# Nanobody replacements against a biotin carboxyl carrier protein

The target was the biotin carboxyl carrier protein subunit of acetyl-CoA carboxylase from Eubacteriales.

Target sequence: MAIPVNSPMVGRLISINVQVGDQVKENDPVAALEAMKMEVKIYSPASGAVKEIKAAPGEVVSPDTVILTLE

Starting nanobody, numbered sequentially along the chain: ELQLVESGGGLVQAGGSLTVSCAASGFEFSTDMMGWSRQAPGKERELVAYITYYGDTEYEDTVKGRFTISRDNAKNTLYLQMNSLKPEDTAMYYCARLASRGYGSPYWGQGTQVTVSG

The predicted pose of the binder on its target:
């Protein structure tokens, strides 16, 4: 079962700091977005391996946007 | 009903300190990412600081080292302690629930005015 990592808010994705296959721990920062003139980190909700990257830097993202998945 | 009520604003001299508070109700405060934003006259609203549900904090560069965000989950209250205040910190300060574990839109309070004079 894939675990989605969503954006916490509307913003522009700045970076994705992990690659498919990377092992991450719960609460690791995995990406960043810009919102309201501030960089906001996106944190992993669980431990696991990155399965798929589903968004790219430069895209506008929202809480409905899956940035990446974990397995 | 979800409510965010800010308080503690006022007039303060440059170099002074002030703490603003936000009382939260109508949602599970302890599991949400919370923050403060501000809007100065003629400016767009901007984020000042946020705190995750497990306590990690981040600050906008111009307030880093001067402002401290904190939360008291037992009282459902968010705080912003502001030190070394400058006239450019004058703004309406808004409490925000920014995210609930990947669901929901940000919700803003009504704001509390902070005015910093020389």
């Amino acid at each position: 079962m894939a675990i989605p990592v969503n954006s916490p808010m509307v913003g522009r994705l700045i970076s994705i700091n992990v690659q498919v296959g990377d092992q991450v721990k719960e609460n690791d920062p995995v990406a960043a977005l810009e919102a309201m003139k501030m960089e906001v980190k996106i944190y992993s909700p669980a431990s696991g391996a990155v399965k798929e990257i589903k968004a790219a830097p430069g895209e506008v993202v929202s809480p409905d946007t899956v940035i990446l998945t974990l397995e | 009903e979800l409510q965010l009520v800010e308080s503690g604003g006022g007039l303060v001299q440059a170099g002074g300190s002030l703490t603003v508070s936000c009382a939260a109700s109508g949602f599970e405060f302890s599991t949400d990412m919370m923050g403060w934003s501000r809007q100065a006259p003629g400016k767009e609203r901007e984020l000042v600081a946020y705190i995750t549900y497990y306590g990690d904090t981040e600050y906008e560069d111009t307030v880093k080292g001067r402002f401290t965000i904190s939360r008291d989950n037992a009282k459902n209250t968010l705080y912003l302690q502001m030190n070394s205040l400058k006239p450019e910190d004058t703004a309406m300060y808004y409490c925000a629930r920014l995210a609930s574990r990947g669901y929901g839109s940000p919700y803003w309070g009504q704001g509390t005015q902070v005015t910093v004079s020389g």

All structures and binding effects here were computed, and only experiments could confirm them.

## Round 1: P106->E

P106->E was flagged for a predicted affinity gain and became the running best. In CDR3, proline had rested against target M9. Glutamate kept that contact and added a hydrogen bond to the target's V10 backbone, which proline's side chain could not offer. Binder A99 also gained a backbone hydrogen bond with target P8 and contact with target P63, while binder R101 reached target P45, suggesting a better seated loop.

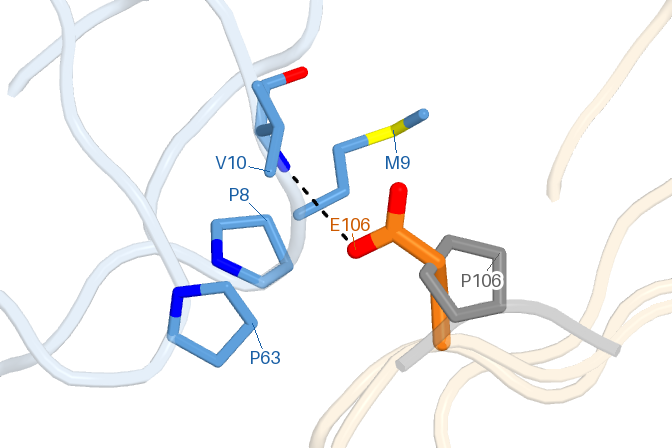
P106->E beside target P8, M9, V10 and P63, with the old side chain gray, the new one orange and target residues blue. Each close-up shows one of several predicted models, with close polar atoms joined by dashes; some don't hold up in repeat predictions, and the text doesn't count them.

## Round 2: Y53->N

With Y53->N, the binder was predicted to hold the target about as firmly, so the running best stood. The CDR2 tyrosine had hydrogen-bonded to target E26, whereas the shorter asparagine found no lasting partner. That bond appeared dispensable.

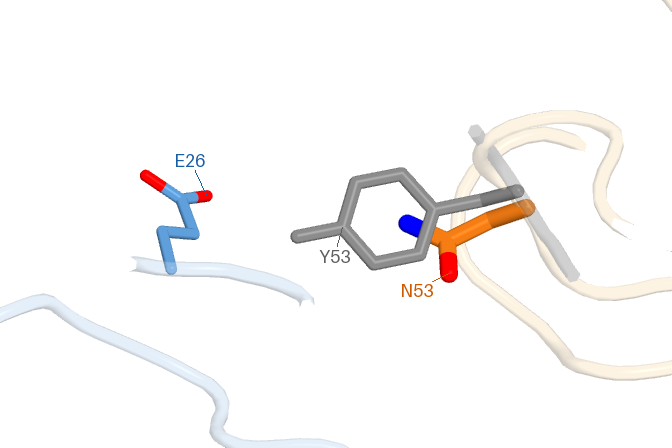
Y53->N beside target E26.

## Round 3: Y54->R, S105->K, E106->P

This variant's modelled engagement with the target faded, and it was set aside. In CDR2, R54 still lay against target N27 but lacked the tyrosine's contacts with target E26. Binder K105 made no regular contact. Restoring proline removed the bond to target V10 and binder A99's backbone bond, a reversal of round 1 that could account for the loss.

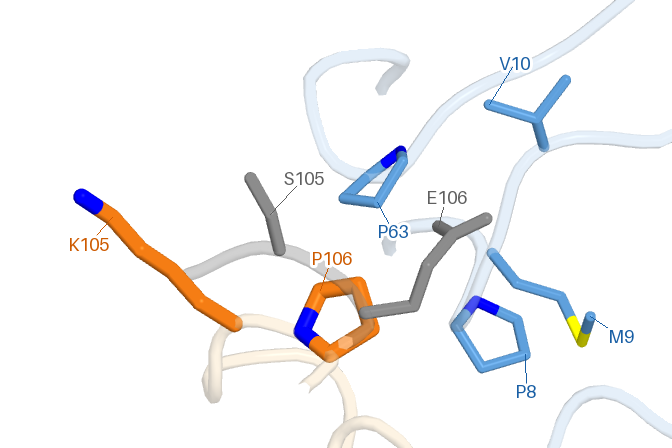
E106->P and S105->K near target P8, M9, V10 and P63.

## Round 4: G104->V, S105->M, E106->F

The predicted interface after these replacements was less stable, and none was kept. Binder V104 only grazed target P8 and P63, and binder M105 found no partner. Phenylalanine covered target M9 but could not hydrogen-bond to V10, and binder L98, A99 and R101 all lost packing. Extra nonpolar bulk apparently did not make up for the polar anchor.

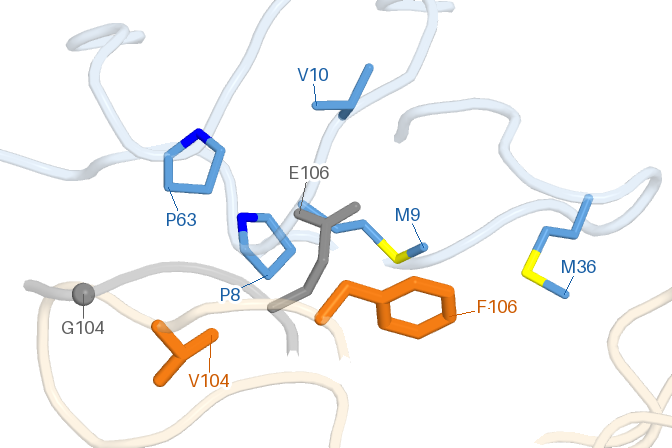
E106->F and G104->V near target P8, M9, V10, M36 and P63.

## Round 5: L98->S, A99->Y, G102->M

This set was flagged for a large predicted affinity loss and dropped. Binder L98 had leaned on target M9, A99 had fitted against target P8 and P63, and G102 had skimmed the surface. The variant could not be placed reliably, so its contacts were unknown. Lost nonpolar packing or crowding by the tyrosine were possible causes.

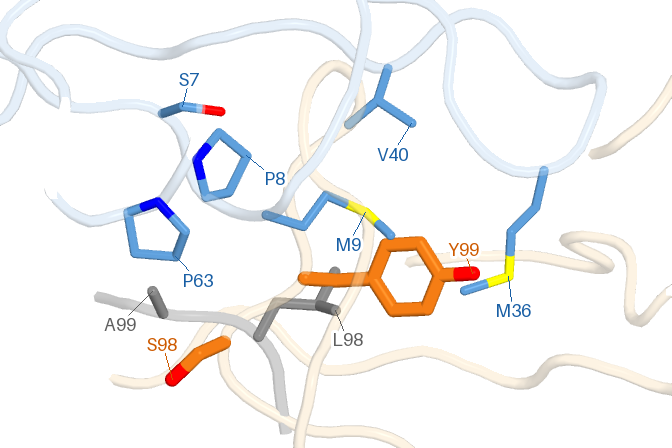
A99->Y and L98->S overlaid on the earlier pose, near target P8, M9 and P63.

## Round 6: R101->G, G104->F, E106->P

With these replacements, the binder was expected to hold the target far less firmly, and the running best stayed. Glycine gave up R101's salt bridge to target E26 and its contacts with target P45. The new phenylalanine merely brushed target P63. The bonds to the target's P8 and V10 backbones also vanished, so CDR3 may have loosened at separate anchor points.

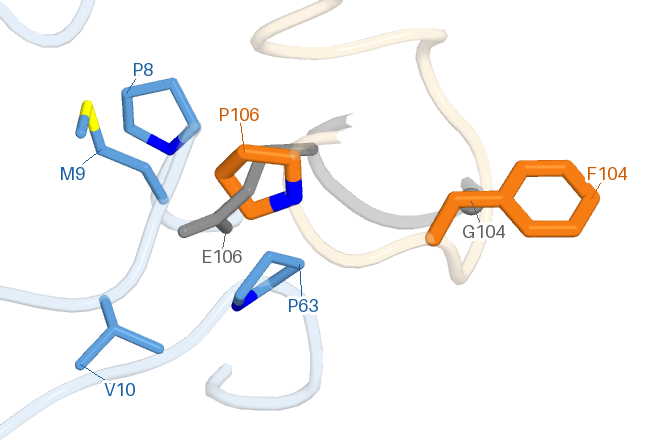
E106->P and G104->F near target P8, M9, V10 and P63.

## Round 7: E28->T

The E28->T variant's predicted engagement remained steady, and it was not carried forward. Neither side chain at this CDR1 position contacted the target consistently. Binder R101 lost its packing against target P45 at no evident cost.

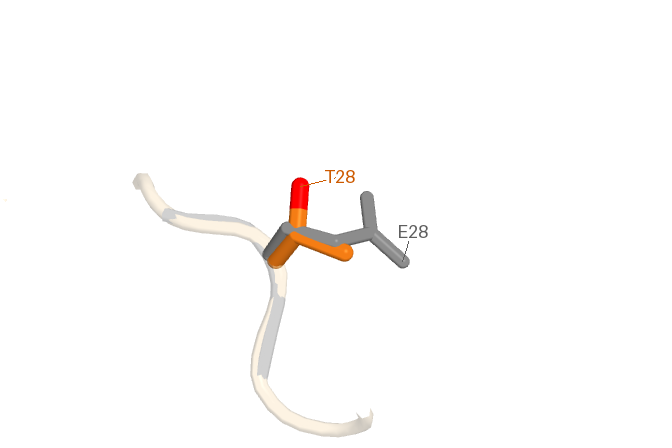
E28->T, with no target residue close enough to draw.

## Round 8: E58->Y, R101->M, E106->F

The computed interface after this combination was far less stable, and the variant was discarded. No dependable binding arrangement emerged. Binder E58 and R101 had formed salt bridges with target K41 and E26 respectively, and binder E106 had bonded to target V10. Uncharged side chains probably served these polar sites poorly.

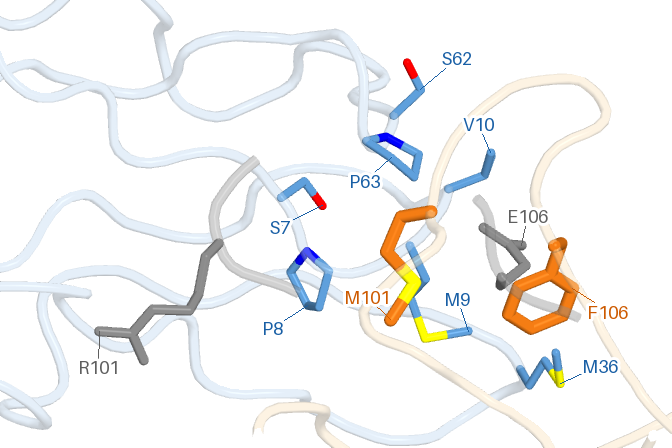
E106->F and R101->M overlaid on the earlier pose, near target P8, M9, V10 and P63.

## Round 9: E106->M

E106->M was flagged for a predicted affinity loss and was not kept. Methionine preserved packing against target M9 but lost the hydrogen bond to V10, and the contacts that binder A99 and R101 had gained in round 1 went with it. This lone replacement suggested that glutamate's value lay in its carboxylate, since a nonpolar chain of similar length could not substitute.

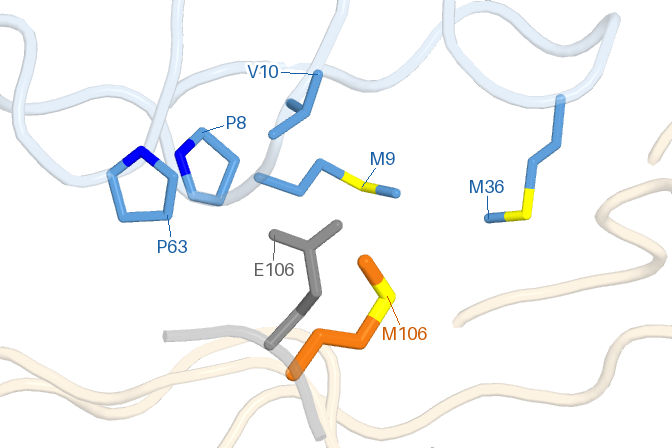
E106->M near target P8, M9, V10, M36 and P63.

## Round 10: M33->A, Y54->R, A99->I

With this set, the binder's predicted hold was far weaker, leaving the running best unchanged. Binder M33, in CDR1, had lightly touched target P8, V40 and K41, and binder Y54 had met target E26 and N27. The new complex was too uncertain to read. A branched isoleucine might have obstructed the close backbone approach to target P8 that alanine allowed.

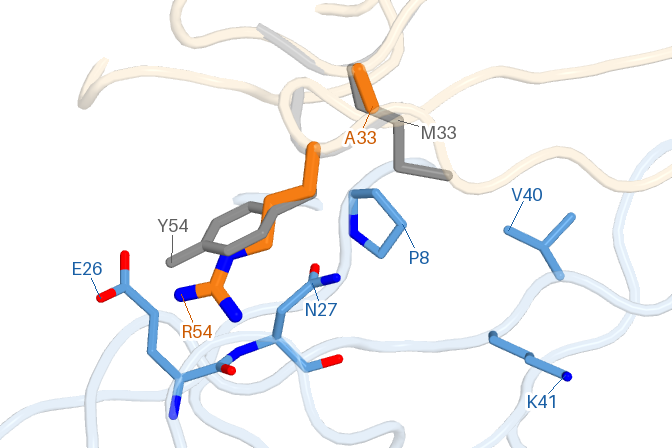
Y54->R and M33->A overlaid on the earlier pose, near target P8, E26, N27, V40 and K41.

## Round 11: M33->V, Y54->D, G104->F

This variant's modelled engagement faded sharply, and it was dropped. It settled into no trustworthy position. Aspartate could have been repelled by target E26, the tyrosine's former partner, while valine shortened the reach toward target P8 and phenylalanine replaced a flexible glycine near target P63. These effects could not be separated.

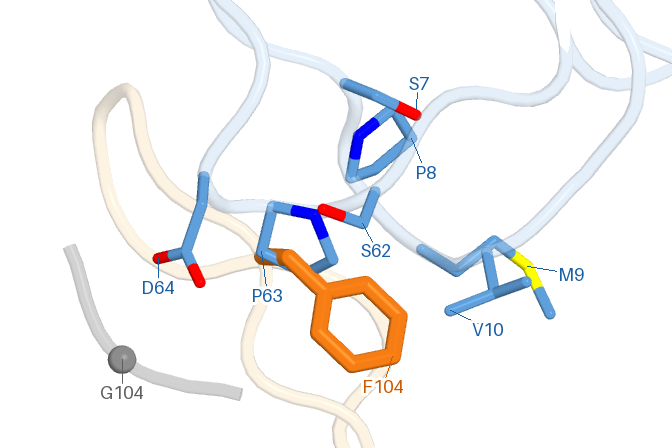
G104->F overlaid on the earlier pose, near target P8, S62, P63 and D64.

## Round 12: M33->I, Y54->T, R101->V

The interface after these replacements was predicted to be much less stable, and none was retained. New contacts could not be assigned with confidence. Binder Y54 and R101 had both engaged target E26, which their shorter successors may have failed to reach. Branching at binder position 33 could also have contributed.

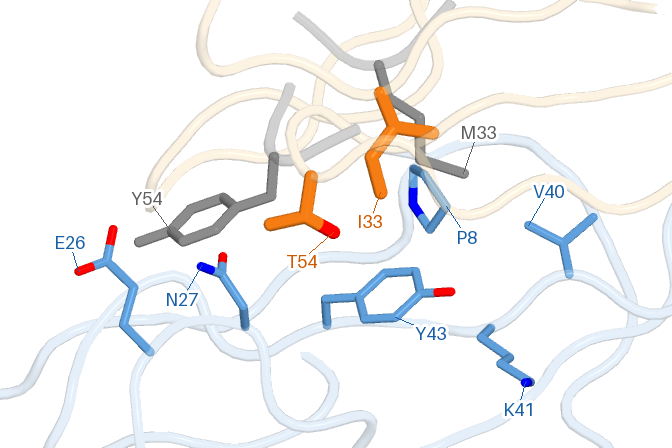
Y54->T and M33->I near target P8, E26, N27, V40, K41 and Y43.

## Round 13: Y50->F, Y53->W, L98->G

This combination was flagged for a large predicted affinity loss and set aside. Its placement was unreliable. In CDR2, Y50 had lain across target M38, V40 and Y43 and hydrogen-bonded to the target's K41 backbone. Phenylalanine lacked the hydroxyl for that bond, glycine had no side chain to offer target M9, and tryptophan added bulk near target E26. Any of these might have mattered.

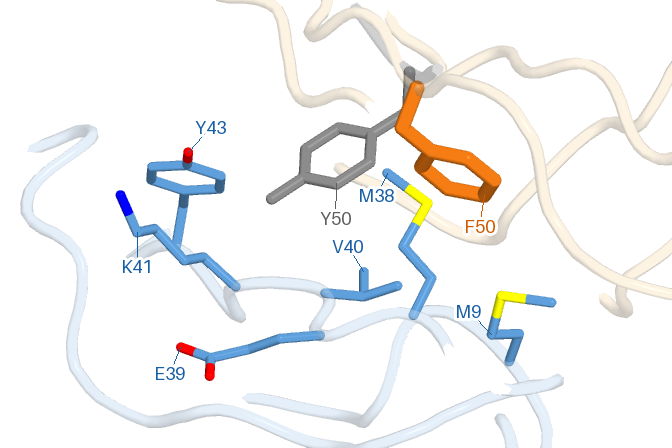
Y50->F near target M38, V40, K41 and Y43.

## Round 14: R101->E

With R101->E, the modelled binder held the target less firmly, so arginine stayed. The salt bridge to target E26 and the hydrogen bond to the target's P45 backbone gave way to glancing contact with target N6 and P45. Binder E106 also lost its bond to target V10. An acid facing another acid plausibly unsettled the loop.

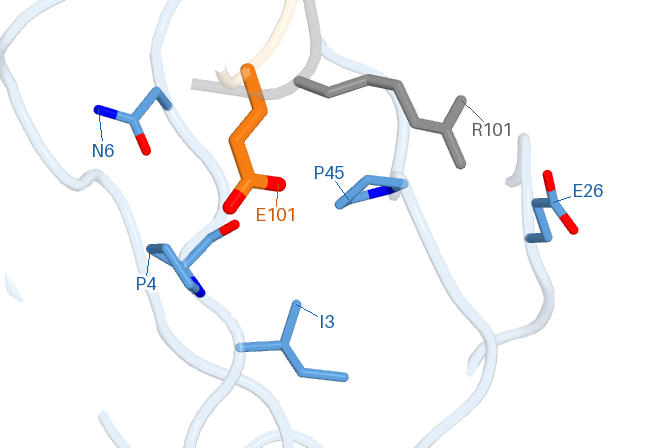
R101->E near target N6, E26 and P45.

## Round 15: D32->F, G104->E, S105->R

This variant's predicted engagement intensified, and it became the running best. Binder positions 32, in CDR1, and 105, in CDR3, made no persistent contact afterward, and E104 only skirted target P63, as glycine had. The contacts did not explain the gain, and no single replacement could be credited.

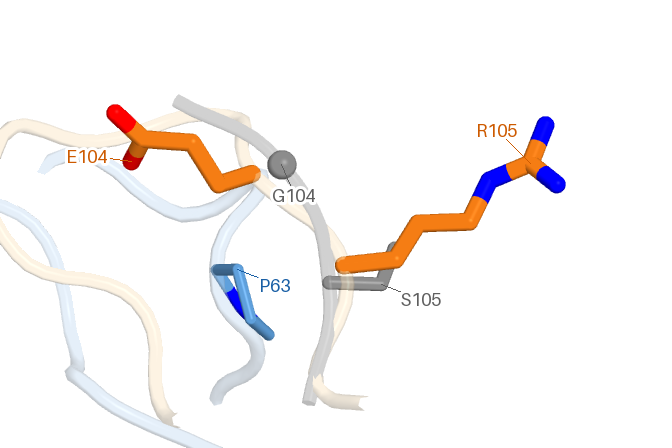
S105->R and G104->E near target P63.

## Round 16: D56->Y, E58->N, E106->P

The computed interface after this set was far less stable, and the round 15 design remained the running best. In CDR2, Y56 traded a hydrogen bond with target N27 for packing against target Y43, and N58 traded the salt bridge with target K41 for contact with target M38. Proline again forfeited the bond to target V10, while binder M33, L98 and A99 lost packing. The new contacts apparently could not offset losses across the loops.

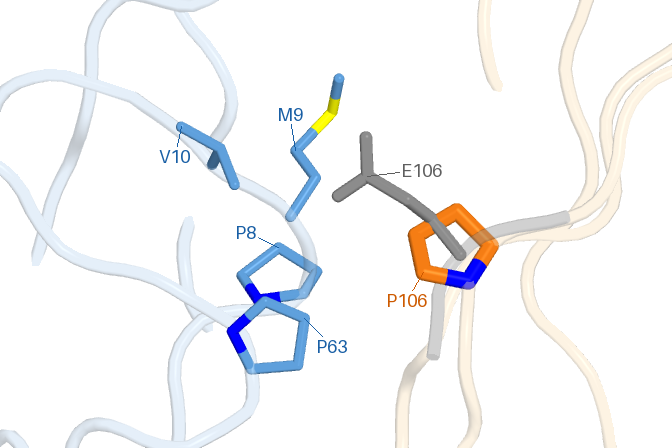
E106->P near target P8, M9, V10 and P63.

## Round 17: Y53->N, Y54->R, E106->P

These replacements were flagged for a predicted affinity loss and were not adopted. Binder N53 and R54 lay near target N27 without the tyrosines' bonds to target E26, and binder D56 lost its bond to target N27. Proline met target M9 and P63 but left V10 unbonded. Since Y53->N alone had been neutral, the other replacements were the likelier causes.

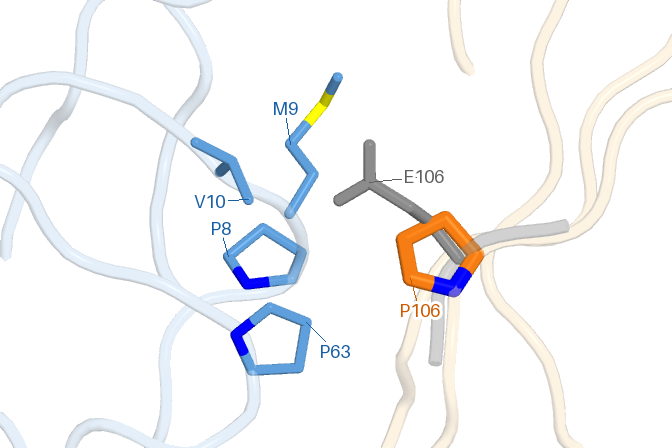
E106->P beside target P8, M9, V10 and P63.

## Round 18: Y53->N, Y54->S, D56->L

With these CDR2 replacements, the binder was predicted to hold the target more firmly and became the running best. Binder N53 and S54 gave up the contacts with target E26, and S54 hydrogen-bonded to target N27, formerly the partner of binder D56. Leucine nestled against target N27 and Y43. Binder Y50 gained a hydrogen bond to target Y43, and framework E60 reached target M38. Together, the replacements seemed to cover the target's aromatic ring while keeping a polar partner for its asparagine.

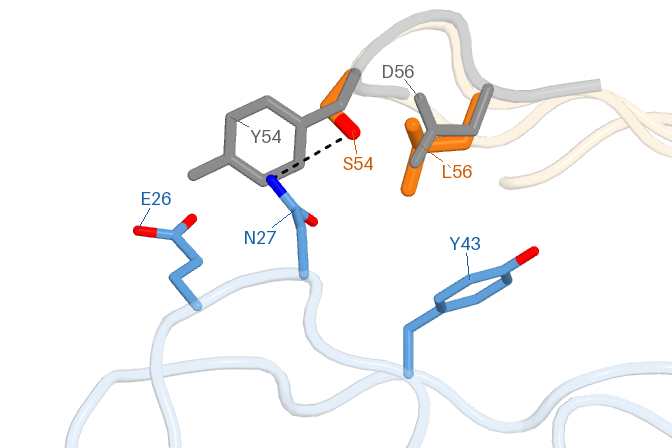
Y54->S and D56->L near target E26, N27 and Y43.

## Round 19: M33->Y, Y50->F, A99->Y

This variant's expected engagement fell steeply, and it was discarded. No credible complex was obtained. Binder M33 and A99 had both rested on target P8, where larger rings may not have fitted. Phenylalanine also lacked the hydroxyl through which binder Y50 had bonded to target K41 and Y43.

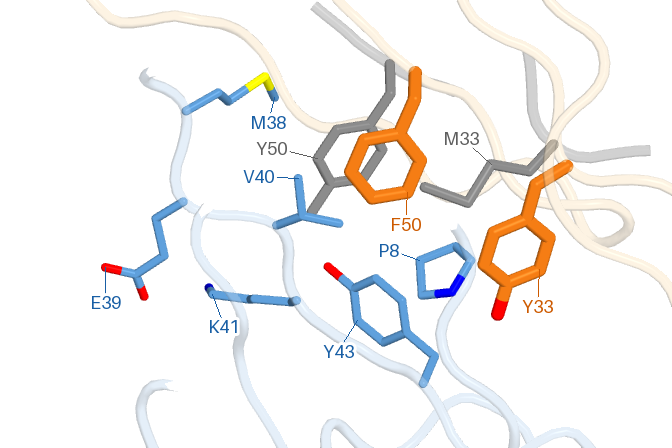
Y50->F and M33->Y near target P8, M38, V40, K41 and Y43.

## The design with D32->F, Y53->N, Y54->S, D56->L, G104->E, S105->R and P106->E

The overall best combined rounds 1, 15 and 18. Its predicted binding was far better than that of the start, and its interface was modelled with confidence.

Final sequence: ELQLVESGGGLVQAGGSLTVSCAASGFEFSTFMMGWSRQAPGKERELVAYITNSGLTEYEDTVKGRFTISRDNAKNTLYLQMNSLKPEDTAMYYCARLASRGYEREYWGQGTQVTVSG

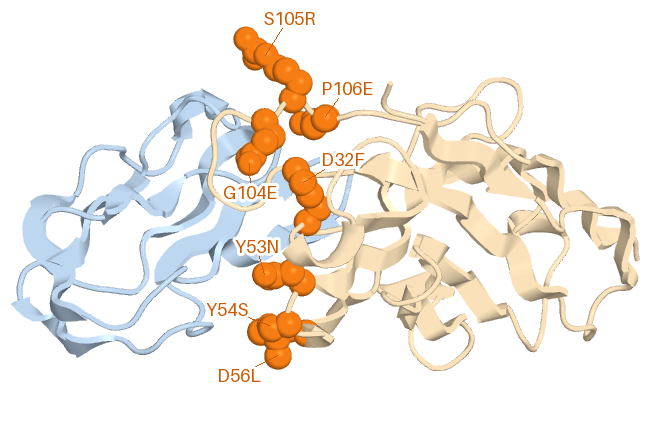
The final complex, with the target pale blue, the binder pale orange and side chains that differ from the start as orange spheres.

## What the predictions favored

The clearest preference was for glutamate at binder position 106, lying against target M9 and bonding to the target's V10 backbone. Every variant that put proline, methionine or phenylalanine there fared worse. Arginine outperformed glutamate at binder position 101, although it was not among the final design's steady contacts. Elsewhere in CDR3, L98 met target M9, while A99 and Y103 made backbone bonds with target P8 and P63 respectively.

In CDR2, the predictions favored N53, a small polar S54 and a nonpolar L56 as a group beside target N27 and Y43. Binder Y50 and E58 held the target strand around K41 through a ring, a hydroxyl and a negative charge. Framework R45, E46, L47 and W108 lay against target M36 to M38 and were never varied.

The predictions argued against losing the binder's carboxylate at 106 or reversing its charge at 101. More tentatively, since the evidence came only from combined replacements, they disfavored enlarging A99, shrinking L98, replacing M33 or E58, and removing the Y50 hydroxyl.